Mutational analysis of a minibinder against a schistosome SCP domain protein

Target, an SCP domain-containing protein from Schistosomatidae: MGLSANTLNKEAIRAHNDLRALHGCPKIQYDSKLASDAQKWAENLAKKGYLQHSQADGYGENLAFQMSTAGASLKGHEATRNWYDEIKKHDFSGQNQPGTGHFTQVIWKSTKRAGFGAAKSSDGMKIYVVGRYKPAGNVIGRYAENVPRPKKAAPPVDEYNKKYTSESRCSIL

Starting binder, 63 residues: MNEEAVRLVAAEAARQIYLLRKPNRDRPIEETPEFLPDEDGNPIFRLQSTYPLARRRGDRRGR

Predicted complex (target, then binder):
């Protein structure tokens, strides 16, 4: 029962911290209240059947959804990398940057805590992932100080995924 | 590619995007839709959303 929730959060937090290190940002810590609340919201989304942001105040929120008729799967490190990859569109010149808010929340320097939840639809074809962050990132006017340029590029997605799956030793590359 | 699977994924993508945008037209949410195949060539739809530029409101009236 608790295994999947623990795995989700361990993978997501580790992935966040690996990516944050590329930018010289401090590590974030797991927050059990954020995770519990994120899990409740993910379960609500799975019942509703579509993505929606919560109305609650006091945290930042990244959402991810996947649909596959072959069965949906979206692990914590995968959702994290999908959010982070908006870096390719990000303009570090200090302007407000619409369109890269998932990435900027992942690495937001002053965010200290995060928690994650995930839930599948009853038919297994859809998965909803909720990430919540405290203090919230993406504060207008605070991007330059909270979104530093990367010191090192993230590895290619295939190599990144191998670090979090036990199958990494089967790489062909 | 399974044509029925493609049709189902495309229909769900349209539904998810519409339902996400409809209640948020006055909020600066950011969303990114993406279509991609899995390792076996089956269609996958991904959608992600964040709330980067506005504070969320609780159940407060005014002020």
């Amino acid at each position: 029962m608790g295994l999947s929730a623990n795995t989700l959060n361990k993978e997501a937090i580790r992935a966040h911290n690996d990516l944050r290190a590329l930018h010289g940002c401090p590590k974030i810590q797991y927050d059990s209240k954020l995770a519990s609340d994120a899990q409740k919201w993910a379960e609500n989304l799975a019942k509703k059947g579509y993505l929606q942001h919560s109305q609650a105040d006091g945290y930042g929120e990244n959402l991810a959804f996947q649909m596959s008729t072959a069965g949906a799967s979206l692990k914590g490190h995968e959702a994290t990398r999908n959010w982070y990859d908006e870096i390719k569109k990000h303009d570090f010149s200090g302007q407000n940057q619409p369109g890269t808010g998932h990435f900027t929340q992942v690495i937001w320097k002053s965010t200290k805590r995060a928690g994650f939840g995930a839930a599948k639809s009853s038919d297994g074809m859809k998965i909803y992932v909720v990430g919540r962050y405290k203090p919230a990132g993406n504060v207008i006017g605070r991007y330059a100080e909270n979104v530093p340029r990367p010191k090192k590029a993230a590895p290619p997605v295939d190599e990144y995924n191998k670090k979090y799956t036990s199958e990494s030793r089967c790489s062909i590359l | 590619m399974n044509e029925e699977a493609v049709r189902l994924v495309a229909a769900e993508a349209a539904r998810q995007i519409y339902l996400l945008r409809k209640p948020n037209r006055d909020r600066p949410i950011e969303e990114t839709p993406e279509f991609l195949p899995d390792e076996d060539g089956n269609p996958i739809f991904r959608l992600q959303s964040t709330y980067p530029l506005a504070r969320r409101r609780g159940d407060r009236r005014g002020r």

The site centred on a target strand, Glu61 to Met67, which paired with the binder's second strand. The binder's first helix lay against target Tyr50, Leu51, Phe65, Met67 and Thr69, its first strand reached target Glu86 and Pro98 to Gly101, and its C-terminal loop approached target Ile140. All structures and binding effects described here were computed, not measured.

Mutant 1. Gln16→Arg with Arg46→Glu likely made the binder far looser than the starting design. Helix residue Gln16 had hydrogen-bonded to target Tyr128 and the Gly49 and Leu51 backbones, while strand residue Arg46 had rested against target Gln66. The mutant could not be placed reliably on the target, so neither mutation could be singled out.

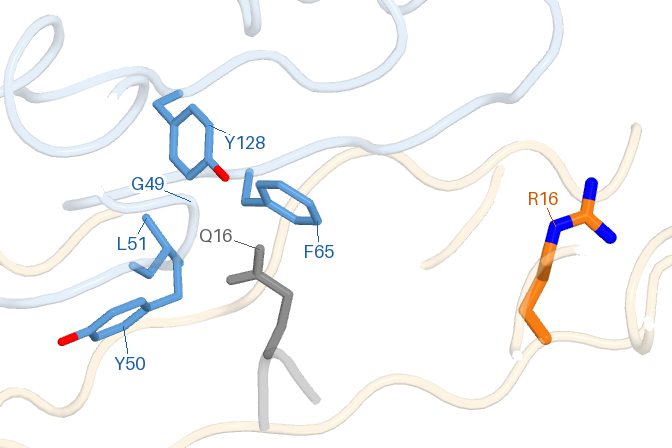
Gln16→Arg laid onto the earlier pose, with the old side chain gray, the new one orange and target residues, including Gly49, Leu51 and Tyr128, blue. Only one of the repeated predictions is pictured each time, with dashes for its possible hydrogen bonds; some don't hold up in repeat predictions, and the text doesn't count them.

Mutant 2. For Lys22→Leu with Leu53→Val, the prediction was better binding. Helix position 22 had no lasting target contact in either form. In the loop, Leu53 had touched target Ile140 and Tyr143, whereas Val53 lay against target Val139 and paired its backbone with those of Asn138 and Ile140. Binder Arg46, Tyr51 and Pro52 gained contacts with target Asn82, Glu61 and Ile140, respectively. Both mutations were carried forward.

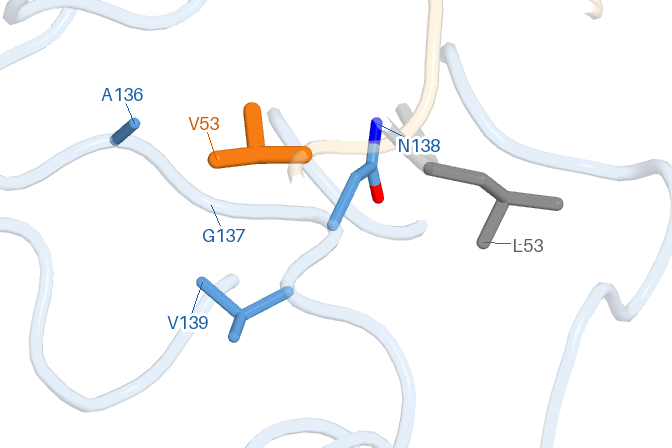
Leu53→Val beside target Asn138 and Val139, with the old binder laid onto the new pose.

Mutant 3. Carrying Leu22→Lys and Val53→Phe, the binder was predicted to be far weaker than the best design so far. Position 22 remained uninvolved. Phe53 touched target Ile140 but lost the backbone pairing, and binder Pro52 left Ile140, suggesting that the large ring displaced the loop. Neither mutation was kept.

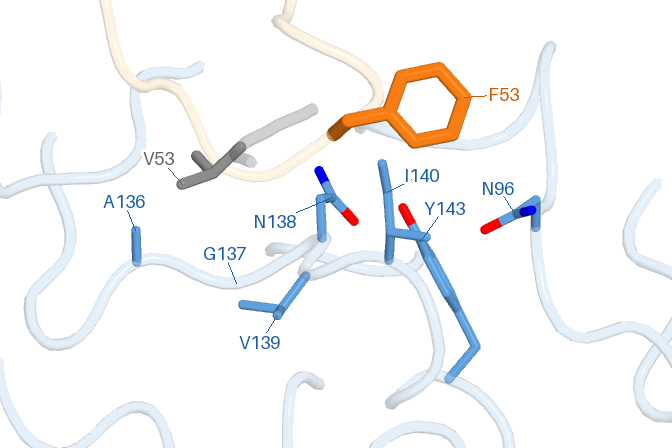
Val53→Phe near target Asn138, Val139 and Ile140.

Mutant 4. Computed affinity following Leu20→Phe and Arg46→Lys was far lower, and both were dropped. In the helix, Phe20 retained contact with target Leu51 and added His53. Lys46 preserved the positive charge but exchanged arginine's hydrogen bond to target Asn82 for packing against Gln66. Either that loss or the added bulk at position 20 may have been responsible.

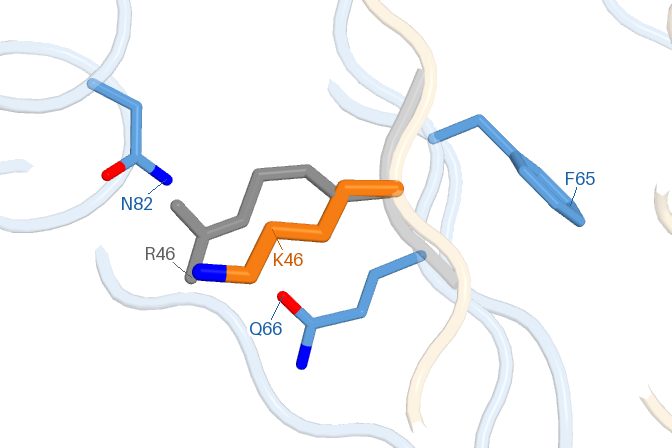
Arg46→Lys near target Gln66 and Asn82.

Mutant 5. Val53→Leu likely made the binder far looser than the best design so far. Leu53 gave up the backbone pairing with target Asn138 and Ile140 and met Tyr59 instead, and the neighbouring contacts gained in mutant 2 disappeared. This reversal isolated the value of valine, which was retained. Its β-branched side chain plausibly favored the extended backbone needed for pairing.

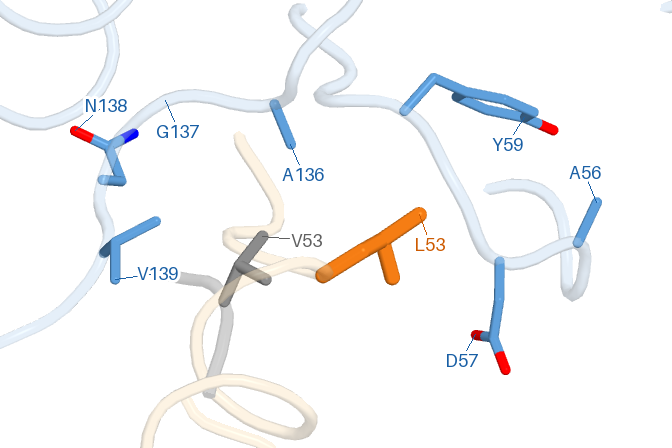
Val53→Leu with target Tyr59, Asn138 and Val139.

Mutant 6. For Val6→Leu with Arg25→Ala, the prediction was essentially no difference. Neither helix position 6 nor loop position 25 engaged the target consistently, before or after, which probably explained the tolerance. The mutations were not adopted.

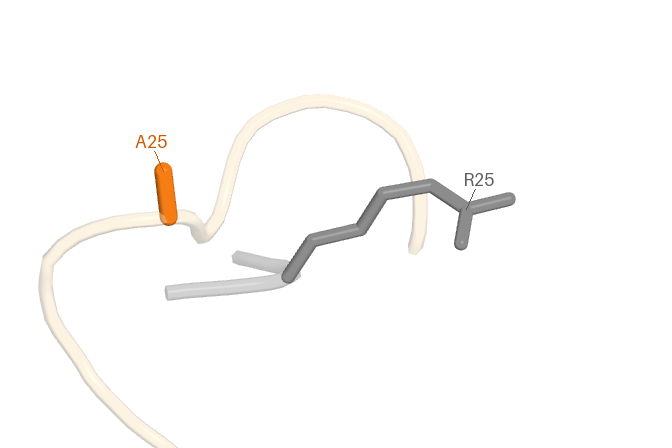
Arg25→Ala, with no target residue close enough to draw.

Mutant 7. Carrying Arg27→Lys, the binder was expected to bind about as well as the best design so far. This loop arginine had only grazed target His53, Ser54 and Gln55, and lysine, with the same charge, brushed Gln55. Arg27 stayed.

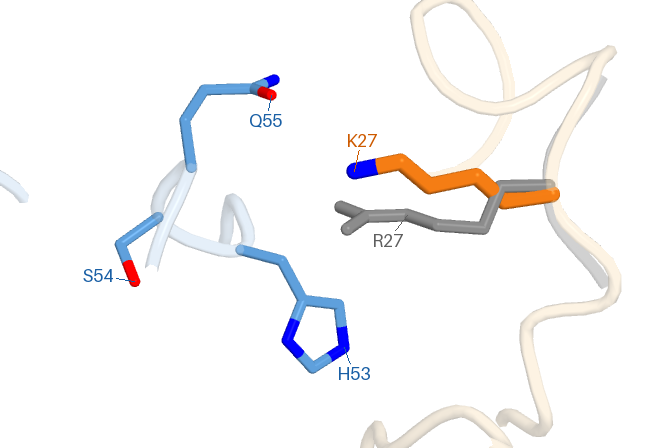
Arg27→Lys near target His53, Ser54 and Gln55.

Mutant 8. Modelled affinity following Phe45→Val and Tyr51→Arg was far lower. Strand residue Val45 kept the backbone pairing with target Met67 but lost the aromatic contact with Phe65. In the loop, Tyr51 had lain against target His53 and Glu61; Arg51 formed a salt bridge with Glu61 and new hydrogen bonds, including to Ser54. These gains may have been outweighed by the missing ring, the cost of desolvating arginine, or lost bonds from binder Glu30 and Thr32. Both mutations were discarded.

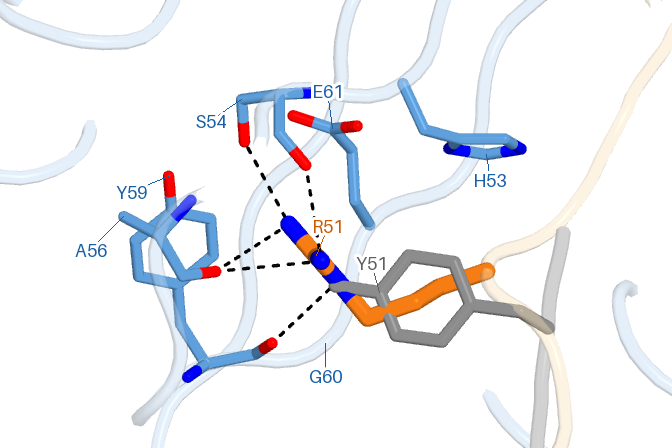
Tyr51→Arg among target His53, Ser54, Tyr59 and Glu61.

Mutant 9. Arg46→Glu with Arg55→Trp likely loosened binding greatly, and neither was kept. Glu46 still hydrogen-bonded to target Asn82 and added Gln66. Loop residue Arg55 had bonded to the target Gly141 backbone beside the like-charged Arg142, whereas Trp55 scarcely reached Ile140. The effect of reversing charge at position 46 could not be separated from that of the lost loop contacts.

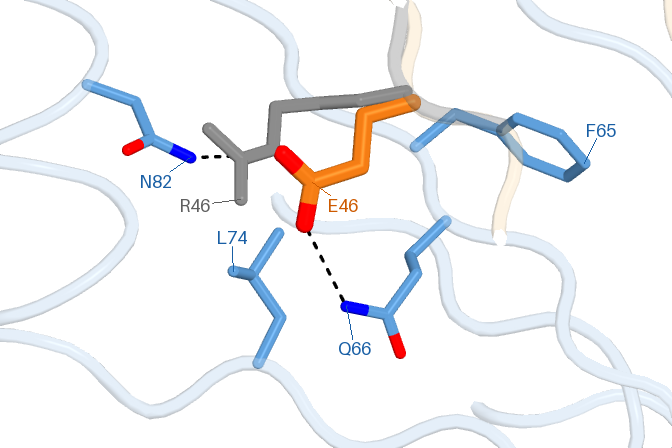
Arg46→Glu near target Gln66, Leu74 and Asn82.

Mutant 10. For Leu19→Ala with Leu20→Arg, the prediction was worse binding. These helix positions still touched target Tyr50 and Leu51, respectively. Alanine offers less nonpolar surface, and arginine brought a charge near a hydrophobic side chain, so either could have weakened this patch. Both leucines were retained.

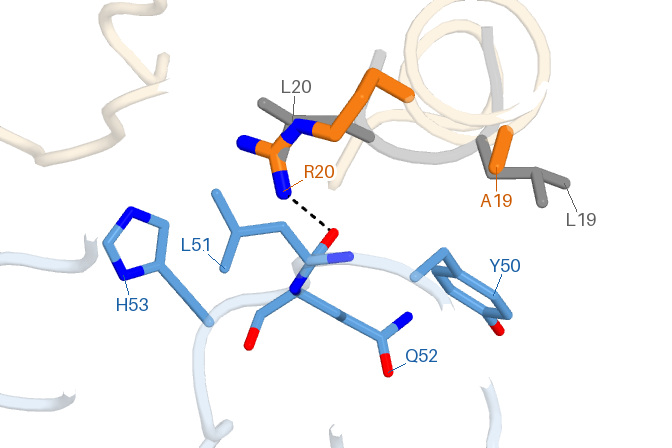
Leu19→Ala and Leu20→Arg beside target Tyr50 and Leu51.

Mutant 11. Carrying Ala5→Tyr, the binder was predicted to match the best design so far. Both side chains, near the start of the helix, contacted target Thr69. The larger ring found no new partner, and binder Leu8 lost its own contact with that threonine. Ala5 stayed.

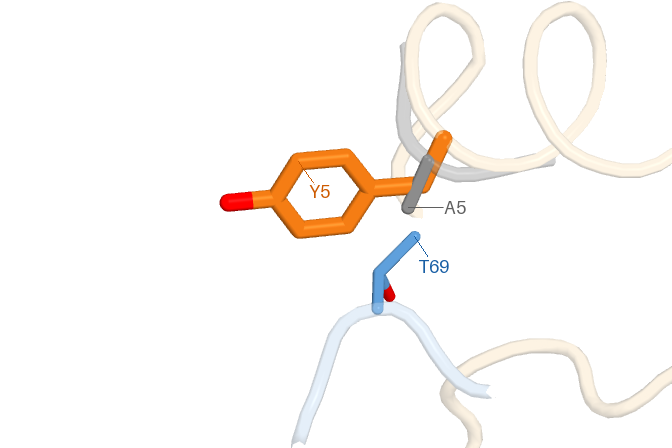
Ala5→Tyr beside target Thr69.

Mutant 12. Predicted affinity following Leu20→Glu and Arg46→Pro fell sharply, and no dependable binding arrangement emerged. Glutamate put a charge where leucine had met target Leu51, while proline removed the side chain bonded to target Asn82 and may have distorted the binder's strand. Either explanation was plausible, and both mutations were rejected.

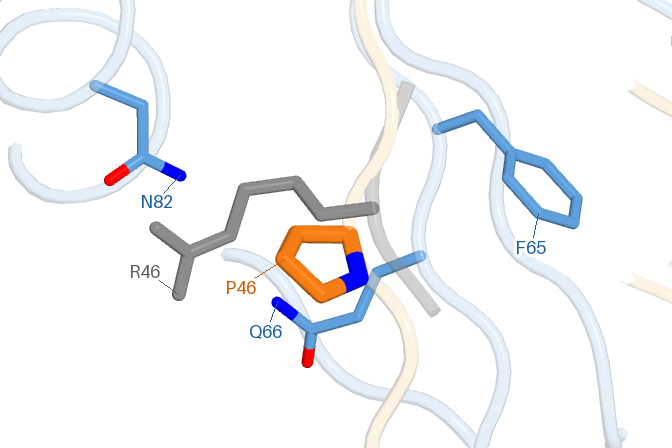
Arg46→Pro with target Phe65, Gln66 and Asn82.

Mutant 13. Pro23→Tyr likely made the binder tighter than the best design so far. Pro23, near the helix end, had made no persistent contact, whereas Tyr23 lay against target Tyr50 and bonded through its backbone to Gln52. Binder Asn24 gained hydrogen bonds to the target Leu51 and His53 backbones, although binder Gln16 and Thr50 lost some contacts. Aromatic packing, release of proline's backbone constraint, or both may have helped. Tyr23 was carried forward.

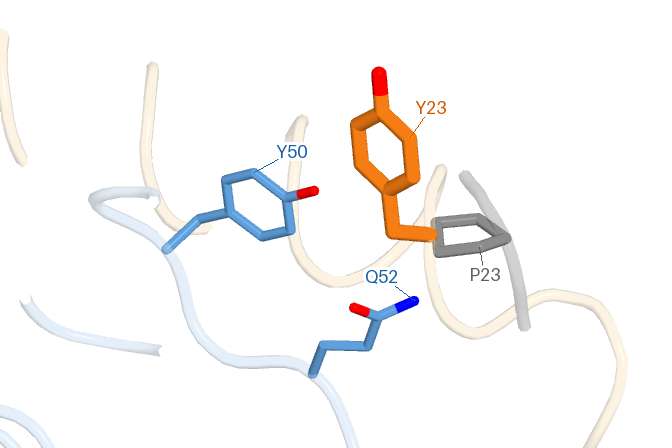
Pro23→Tyr beside target Tyr50 and Gln52.

Mutant 14. For Tyr23→Phe, the prediction was little change. Phe23 kept the contact with target Tyr50 without the backbone bond to Gln52, suggesting that neither this bond nor the tyrosine hydroxyl was essential. Tyr23 remained.

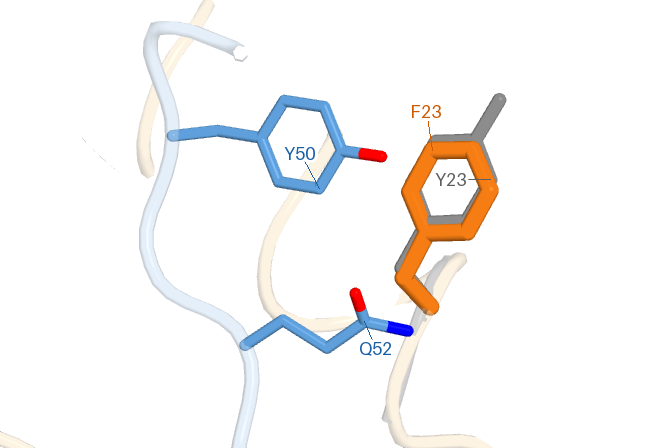
Tyr23→Phe beside target Tyr50 and Gln52.

Mutant 15. Carrying Leu47→Phe and Arg55→Phe, the binder was expected to be far weaker than the best design so far. Strand position 47 still contacted target Leu51 and Phe65, and position 55 still touched target Val139, now without a charge near Arg142. Binder Asn24, however, lost its contacts with target Leu51 to His53. Crowding by Phe47 was a possible but untested cause, and neither mutation was kept.

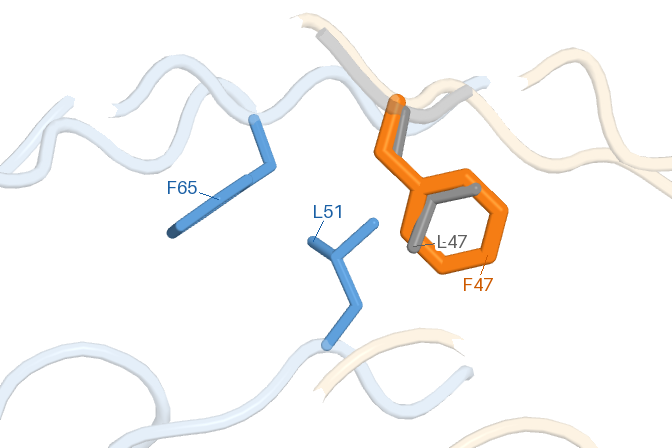
Leu47→Phe against target Leu51 and Phe65.

Mutant 16. Computed affinity following Ile44→Tyr and Pro52→Ser was far lower. Strand residue Tyr44 kept contact with target Gln66 and added Ser68. In the loop, Ser52 met target Asn138 rather than Ile140. Losing proline's rigidity and nonpolar contact may have unsettled the loop, although Tyr44 could also have contributed. Both were discarded.

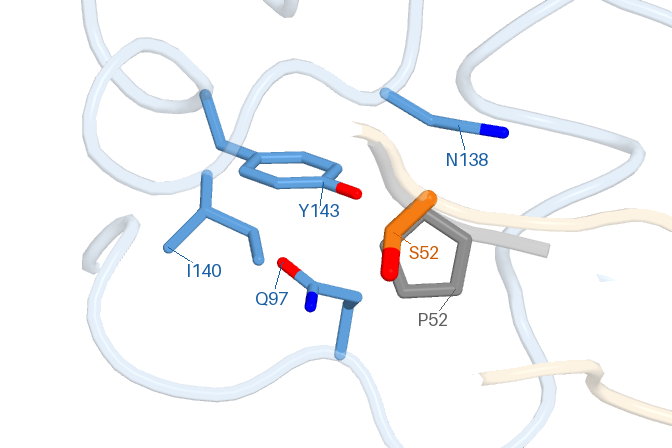
Pro52→Ser near target Asn138, Ile140 and Tyr143.

Mutant 17. Thr32→Ser likely left the binder neither tighter nor looser. Serine preserved the hydrogen bond from the binder's first strand to target Glu86, suggesting that threonine's methyl group added little. Thr32 was retained.

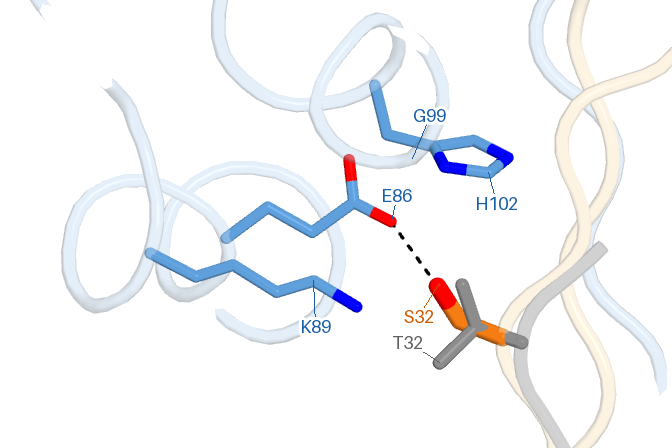
Thr32→Ser near target Glu86, Lys89 and His102.

The best design overall carried Lys22→Leu, Pro23→Tyr and Leu53→Val, and was predicted to bind far better than the starting design, with a confidently modelled interface.

Final binder: MNEEAVRLVAAEAARQIYLLRLYNRDRPIEETPEFLPDEDGNPIFRLQSTYPVARRRGDRRGR

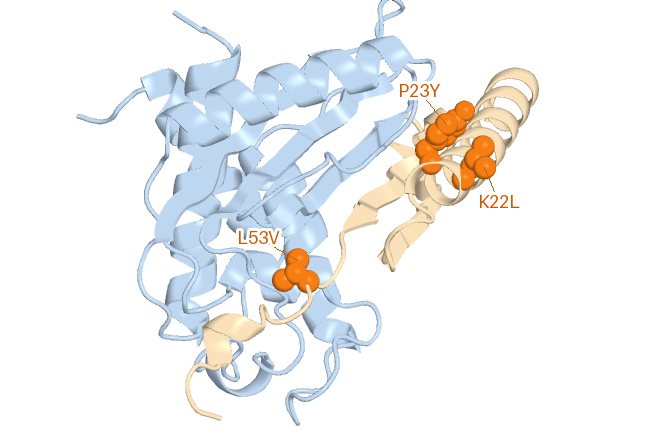
The final complex, with the target pale blue, the binder pale orange and side chains that differ from the start as orange spheres.

The predictions favored a binder whose residues 45, 47 and 49 paired with the target strand, supported on both flanks. On one flank, valine at binder position 53 allowed backbone pairing with target Asn138 and Ile140, which leucine and phenylalanine did not show. On the other, an aromatic residue at binder position 23, tyrosine or phenylalanine, covered target Tyr50 and was preferable to proline. A small hydroxyl side chain sufficed at position 32, facing target Glu86, and positions 5, 6, 25 and 27 tolerated the changes tried.

Less certainly, because the evidence came from paired mutations, the predictions favored keeping binder Leu19, Leu20, Phe45 and Leu47 against the hydrophobic patch of target Tyr50, Leu51 and Phe65. The same held for the hydrogen-bonding Gln16 and Arg46 and for Tyr51, Pro52 and Arg55 in the binder's loop. They argued against charge or extra bulk facing target Leu51, proline within the pairing strand, and trading aromatic packing for additional polar contacts.